Interviewer: The target is an EthD family reductase from Nitriliruptoria: MKGRAEPPKNGASVAKLVVLYTKPEDIEGFDEYYRQTHMPLARRIAGARWSLTRITGTPRGGEAPYFLMAQASFDSDEVMQSALMSPEMRETGKDAAQMVQRFGNQATMLLGSDLQ

The starting nanobody, numbered sequentially, is: QVQLQESGGGTVQPGGSLKLSCSAAPELTGFIFAMGWFRQAPGQEREFVAGIRANDGSTYYADSVKGRFTISRDNAMNAVYLQMNSVKAEDTAVYYCAASFFRGGVDSEEEYDYWGQGTQVTVSS

Co-folded model of the target and the binder:
Amino acid sequence: MKGRAEPPKNGASVAKLVVLYTKPEDIEGFDEYYRQTHMPLARRIAGARWSLTRITGTPRGGEAPYFLMAQASFDSDEVMQSALMSPEMRETGKDAAQMVQRFGNQATMLLGSDLQ
Amino acid sequence: QVQLQESGGGTVQPGGSLKLSCSAAPELTGFIFAMGWFRQAPGQEREFVAGIRANDGSTYYADSVKGRFTISRDNAMNAVYLQMNSVKAEDTAVYYCAASFFRGGVDSEEEYDYWGQGTQVTVSS
């Protein structure tokens, strides 16, 4: 890694933190809390680029097992691992745990890297 | 409210055994990197006893308990246990369960985010 802007080249893949939330009982309350309280904390995590996706269903129909997917992208696994150790990640994780306890849903956290 | 619940404390004779249990609410399963036990005797600083990492089950012990205490976990129940064998008078303390969301060391109070209320262990003849 030589520069600050490192497009995909030999050696470095974009790393991902993926958080999948199940459906809460109080959708409006959850969405307001997530927008007003949770995401401001998450945006403080250095190096994280966030993408939020509402899960709307499955191709077969029926209820999807998830409600919200939050993805943080990092320029490399090293950057992501540093972010996972940060005070900002700790604060965000504690808020996520309190949030799902308050709204009666669950979160699954996954680590990955982009293929290509 | 995020809570850790300890159980299993009580009175035990020197050389005896006791098993402590700690569980976390099921919604915390995806957030916990490590769980551990600390203890505090009257007038002393709280000290590390044992810890276990969620990802690979690696275990860590304070020198004072190595070979006598065993930490273990039940991933399905989001629980951790401390088997205390060959107990000594100096093991008398309030034992606290703790959980961490961070990757990092497991033997320092500052690495842990949530704490139980504590359970008393008394070693007496």

Designer: Every structure and binding effect here, however plausible, is computed rather than measured.

Interviewer: What does Tyr112 to Phe do in the binder's CDR3?

Designer: It is predicted to be harmless, with no gain, so the starting design remains the parent, the best so far. Tyr112 makes a backbone hydrogen bond to target Arg90, whereas Phe only grazes that residue. Elsewhere, binder Gln1 gains contact with target Gln101.

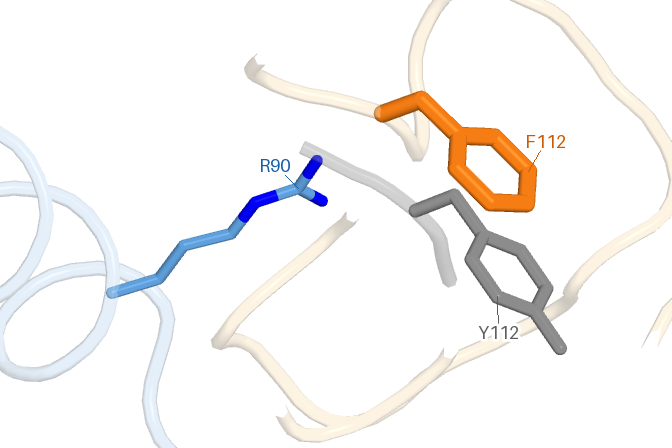
Tyr112 to Phe beside target Arg90, with the old side chain gray, the new one orange and target residues blue. In every panel, a dashed line is a polar contact in that particular model; some don't hold up in repeat predictions, and the text doesn't count them.

Interviewer: And Phe31 to Val in CDR1, with Asp113 to Trp in CDR3?

Designer: That mutant ranks lower. In the parent, Phe31 lies across target Ala96, Ala97, Val100, Ala107 and Met109, a nonpolar patch spanning helix and strand, while Asp113 forms a salt bridge with target Arg90. Val offers less surface and Trp has no charge, so either could be responsible, but the mutant cannot be placed reliably.

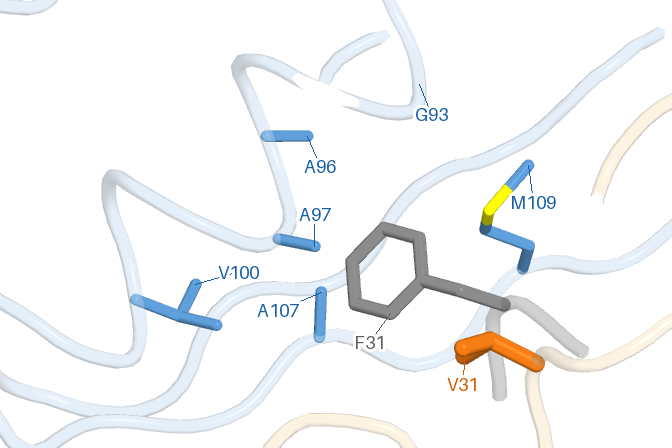
Phe31 to Val, overlaid on the parent's pose, near target Ala96, Ala97, Val100, Ala107 and Met109.

Interviewer: Suppose Asp113 to Trp comes with Arg103 to Leu, also in CDR3?

Designer: The calculation disfavors this pair too. The parent's Arg103 hydrogen-bonds to target Gln81 and rests against Met85; the mutant's contacts are uncertain. Both Trp113 mutants give up the salt-bridging carboxylate, which suggests a shared cause without isolating it.

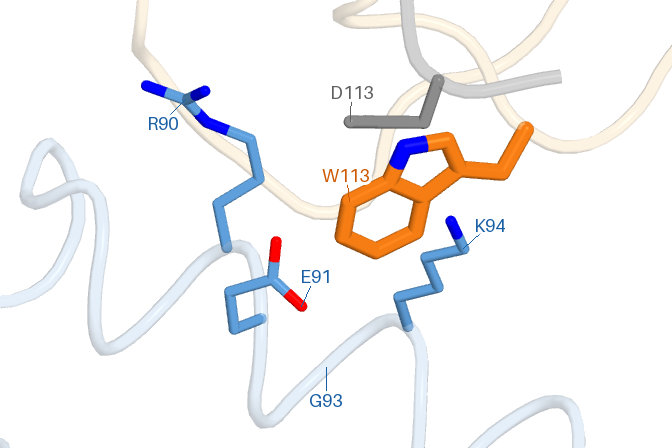
Asp113 to Trp near target Arg90, Glu91, Gly93 and Lys94.

Interviewer: What about Gly30 to Ala in CDR1, with Arg103 to Tyr?

Designer: This is a better predicted binder and becomes the parent. Tyr103 gives up the bond to target Gln81 but lies against both Leu84 and Met85, nonpolar helix residues that plausibly suit a ring. Ala30 brushes target Thr108 as well as Ala107 and Met109, which Gly already skimmed. Either replacement could supply the gain.

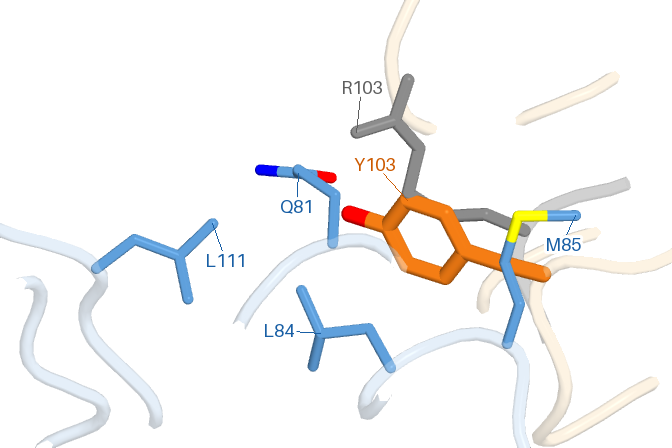
Arg103 to Tyr with target Gln81, Leu84, Met85 and Leu111.

Interviewer: How do the binder's Ala30 to Leu and Phe102 to Ile fare?

Designer: They rank far lower and are dropped. The parent's Phe102 sits against target Met85, Ser86 and Arg90. Branched Ile may fit there less well than a flat ring, or Leu30 may crowd the target's strand. Without a dependable model of the complex, both are guesses.

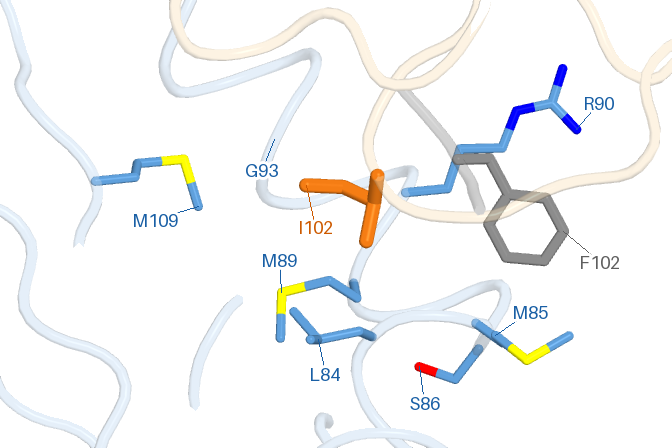
Phe102 to Ile, overlaid on the parent's pose, near target Met85, Ser86 and Arg90.

Interviewer: And Phe101 to Tyr with Asp113 to Tyr, both in CDR3?

Designer: Together they are predicted to be very damaging. In the parent, Phe101 leans on target Lys94 and Ala97, and Asp113 pairs with Arg90. The mutant's placement is unresolved, but it loses that charge pair and adds a hydroxyl at 101 that could be costly to bury.

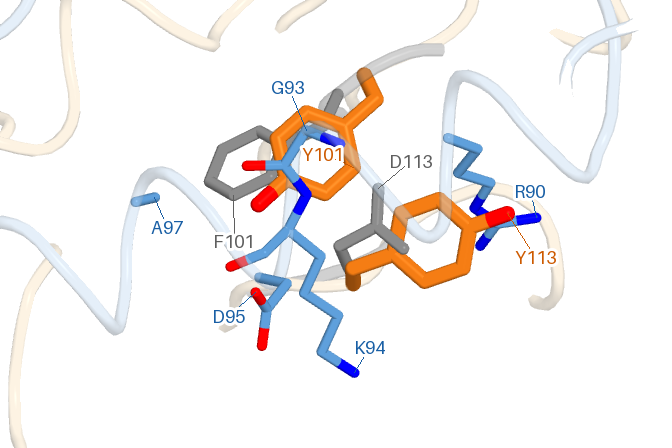
Phe101 to Tyr and Asp113 to Tyr, overlaid on the parent's pose, near target Arg90, Lys94 and Ala97.

Interviewer: What happens with Ala34 to Gly alone, in CDR1?

Designer: The calculation favors it, and Gly34 joins the parent. Neither residue keeps up any contact with the target, so the contacts don't explain the gain. Removing the methyl group might let neighboring loops settle differently.

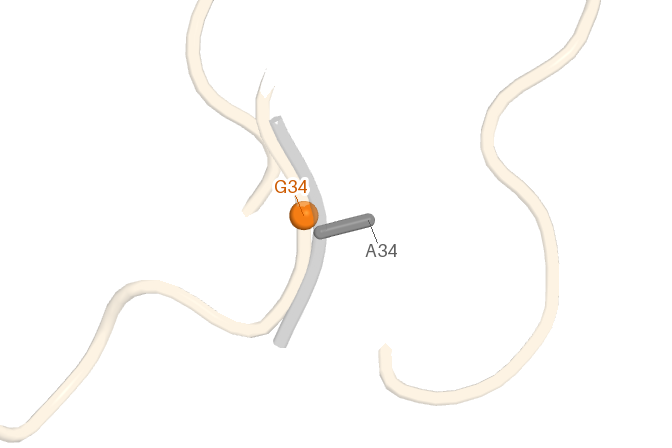
Ala34 to Gly, with no target residue close enough to draw.

Interviewer: And Val106 to Pro in CDR3?

Designer: That gives a much poorer predicted binder, so Val stays. Neither residue engages the target steadily. Proline restricts the backbone and removes an amide hydrogen, which may disturb the loop at this point.

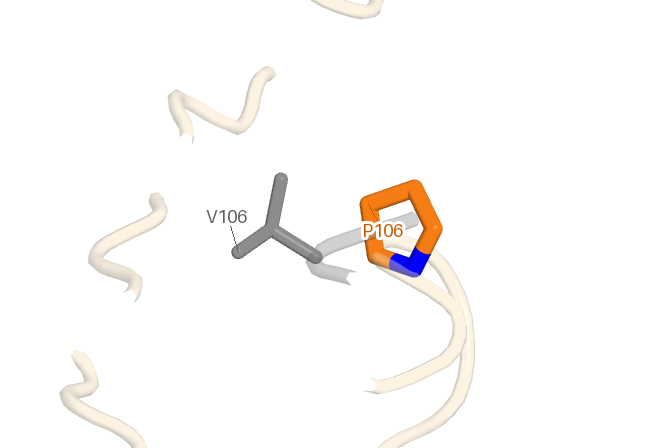
Val106 to Pro, with no target residue within drawing range.

Interviewer: What about Tyr103 to Phe with Ser108 to Thr, in the same loop?

Designer: The mutant ranks lower and is set aside. Phe103 meets target Leu84 and Met85 just as Tyr does, and binder residue 108 has no stable contact either way. The contacts leave open whether the missing hydroxyl or the branched Thr is responsible.

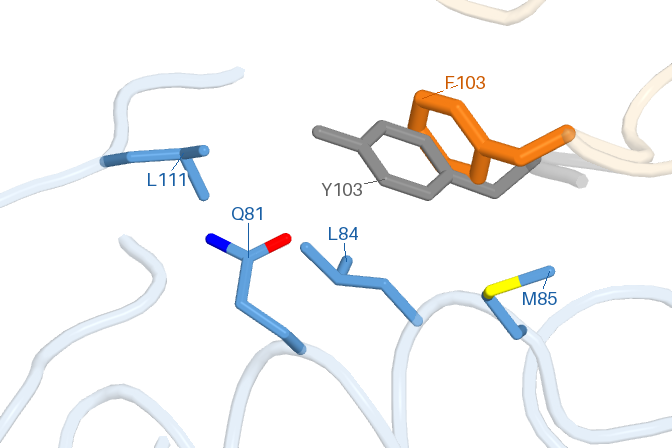
Tyr103 to Phe with target Gln81, Leu84, Met85 and Leu111.

Interviewer: How does the binder take Tyr112 to Leu?

Designer: It is strongly disfavored by the calculation. The light touch on target Arg90 disappears, binder Glu110 loses its backbone hydrogen bond to Arg90, and binder Phe102 leaves target Met85. Since Phe is tolerated at 112 in the starting design, an aromatic ring there probably helps shape CDR3.

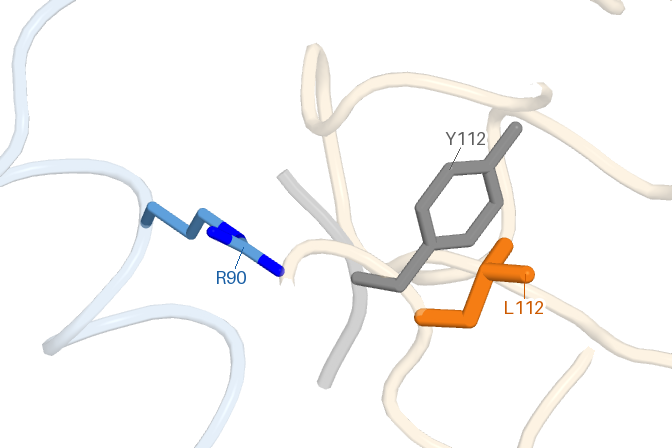
Tyr112 to Leu beside target Arg90.

Interviewer: And Phe101 to Pro with Phe102 to Lys, in CDR3?

Designer: The pair is predicted to be harmful, and both rings stay. Phe101 in this parent covers target Gly93, Lys94 and Ala97, whereas Pro meets Arg90 and Lys94. Lys102 only skims target Met85 and Arg90, where Phe sat closely. Lost aromatic surface, or a positive charge near Arg90, could account for it.

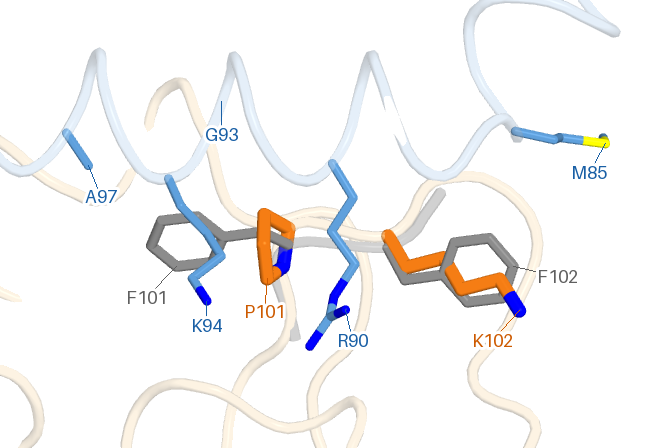
Phe101 to Pro and Phe102 to Lys with target Met85, Arg90, Gly93, Lys94 and Ala97.

Interviewer: What about Gly105 to Pro with Glu111 to Asp, also in CDR3?

Designer: They are predicted to be advantageous, and both enter the parent. The contacts don't show why: Asp111 makes a backbone hydrogen bond to target Arg90 as Glu did, and residue 105 has no lasting contact before or after. Pro might stiffen a useful turn, or the shorter acid might sit better in the loop.

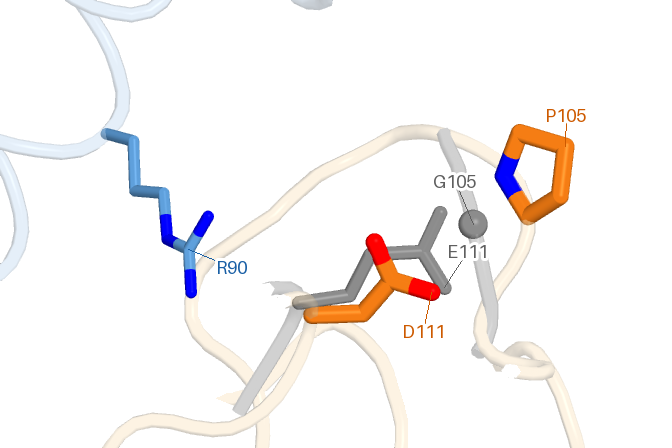
Glu111 to Asp and Gly105 to Pro, with target Arg90.

Interviewer: Suppose the binder takes Ala30 to Gly and Asp111 to Glu?

Designer: That ranks far lower, so the parent stands. Gly30 no longer brushes target Thr108, and Glu111 only grazes Arg90, without the backbone bond. Target Gly93 also trades binder Phe31 for Phe101. Glu111 makes that bond in the previous parent, so its length alone is an unlikely explanation.

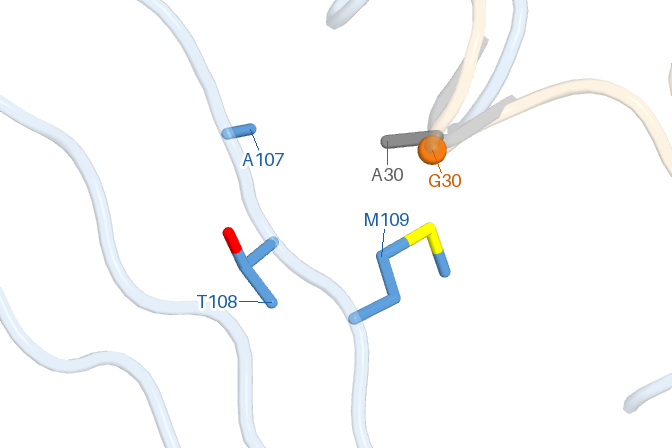
Ala30 to Gly beside target Ala107, Thr108 and Met109.

Interviewer: And Ala30 to Gly with Gly34 to Ala, in CDR1?

Designer: This is a far poorer predicted binder, and neither is kept. Gly30 retains only a faint contact with target Met109, and binder Phe33 loses its hold on that residue. Position 34 still makes no steady contact. The result fits the earlier preference for Gly34, while Ala30's own share remains unknown.

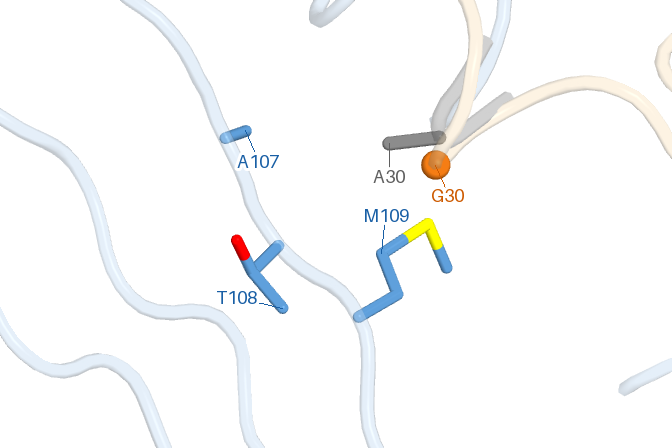
Ala30 to Gly with target Ala107, Thr108 and Met109.

Interviewer: What do Glu27 to Asp and Phe31 to Ile do in that loop?

Designer: The calculation disfavors them. Glu27 hydrogen-bonds to target Gln101, while the shorter Asp rests on Gln106. Ile31 keeps target Ala96, Ala97 and Met109 but misses Gly93, Val100 and Ala107. Binder Gln3 also loses its bond to Gln101. New contacts from binder Gln1, Leu28 and Phe101, to target Gln101, Ala97 and Gly93 respectively, apparently don't compensate.

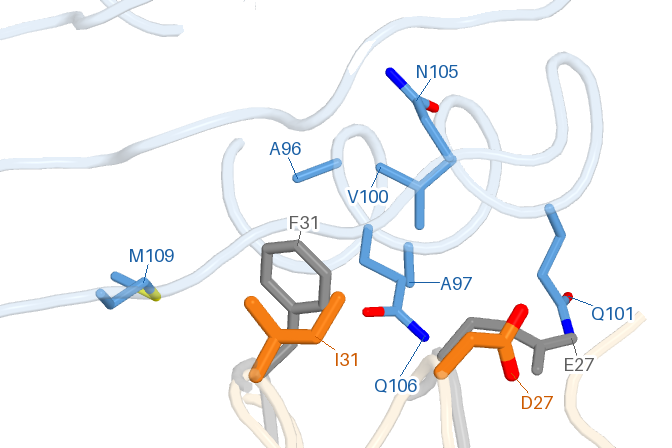
Phe31 to Ile and Glu27 to Asp near target Ala96, Ala97, Val100, Gln101, Gln106 and Met109.

Interviewer: Which design ranks highest overall?

Designer: The one carrying Gly30 to Ala, Ala34 to Gly, Arg103 to Tyr, Gly105 to Pro and Glu111 to Asp. It ranks far above the start, with a confidently predicted interface: QVQLQESGGGTVQPGGSLKLSCSAAPELTAFIFGMGWFRQAPGQEREFVAGIRANDGSTYYADSVKGRFTISRDNAMNAVYLQMNSVKAEDTAVYYCAASFFYGPVDSEEDYDYWGQGTQVTVSS

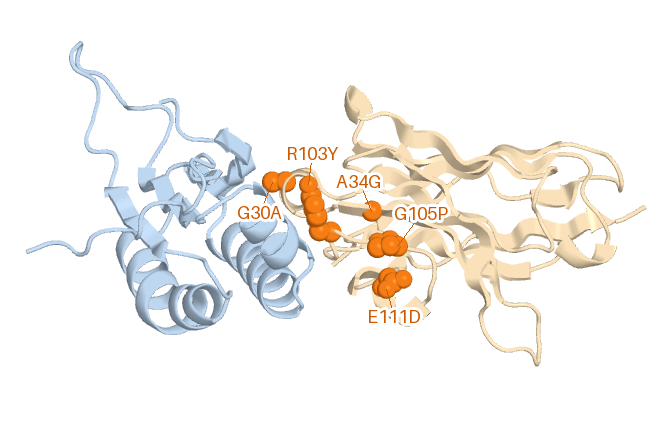
The final complex, with the target pale blue, the binder pale orange and side chains that differ from the start as orange spheres.

Interviewer: So what does this target want from a binder?

Designer: The predictions favor aromatic rings on its nonpolar surfaces: binder Phe31 between target Ala96, Val100 and Met109, Phe101 along Lys94 and Ala97, Phe102 against Met85 and Arg90, and Tyr103 on Leu84 and Met85. They also favor keeping polar partners, with binder Glu27 reaching target Gln101, and target Arg90 held by Asp113's charge and backbone bonds from Glu110 and Asp111.

Around those contacts, the preferred binder has small Ala30 and Gly34, Pro105 and a ring at 112. The clearest things to avoid are Pro106 and Leu112, each predicted to be very damaging alone. Mutants that swap the interface rings for nonaromatic residues, or Asp113 for a bulky aromatic, also rank lower, though that evidence comes only from paired replacements.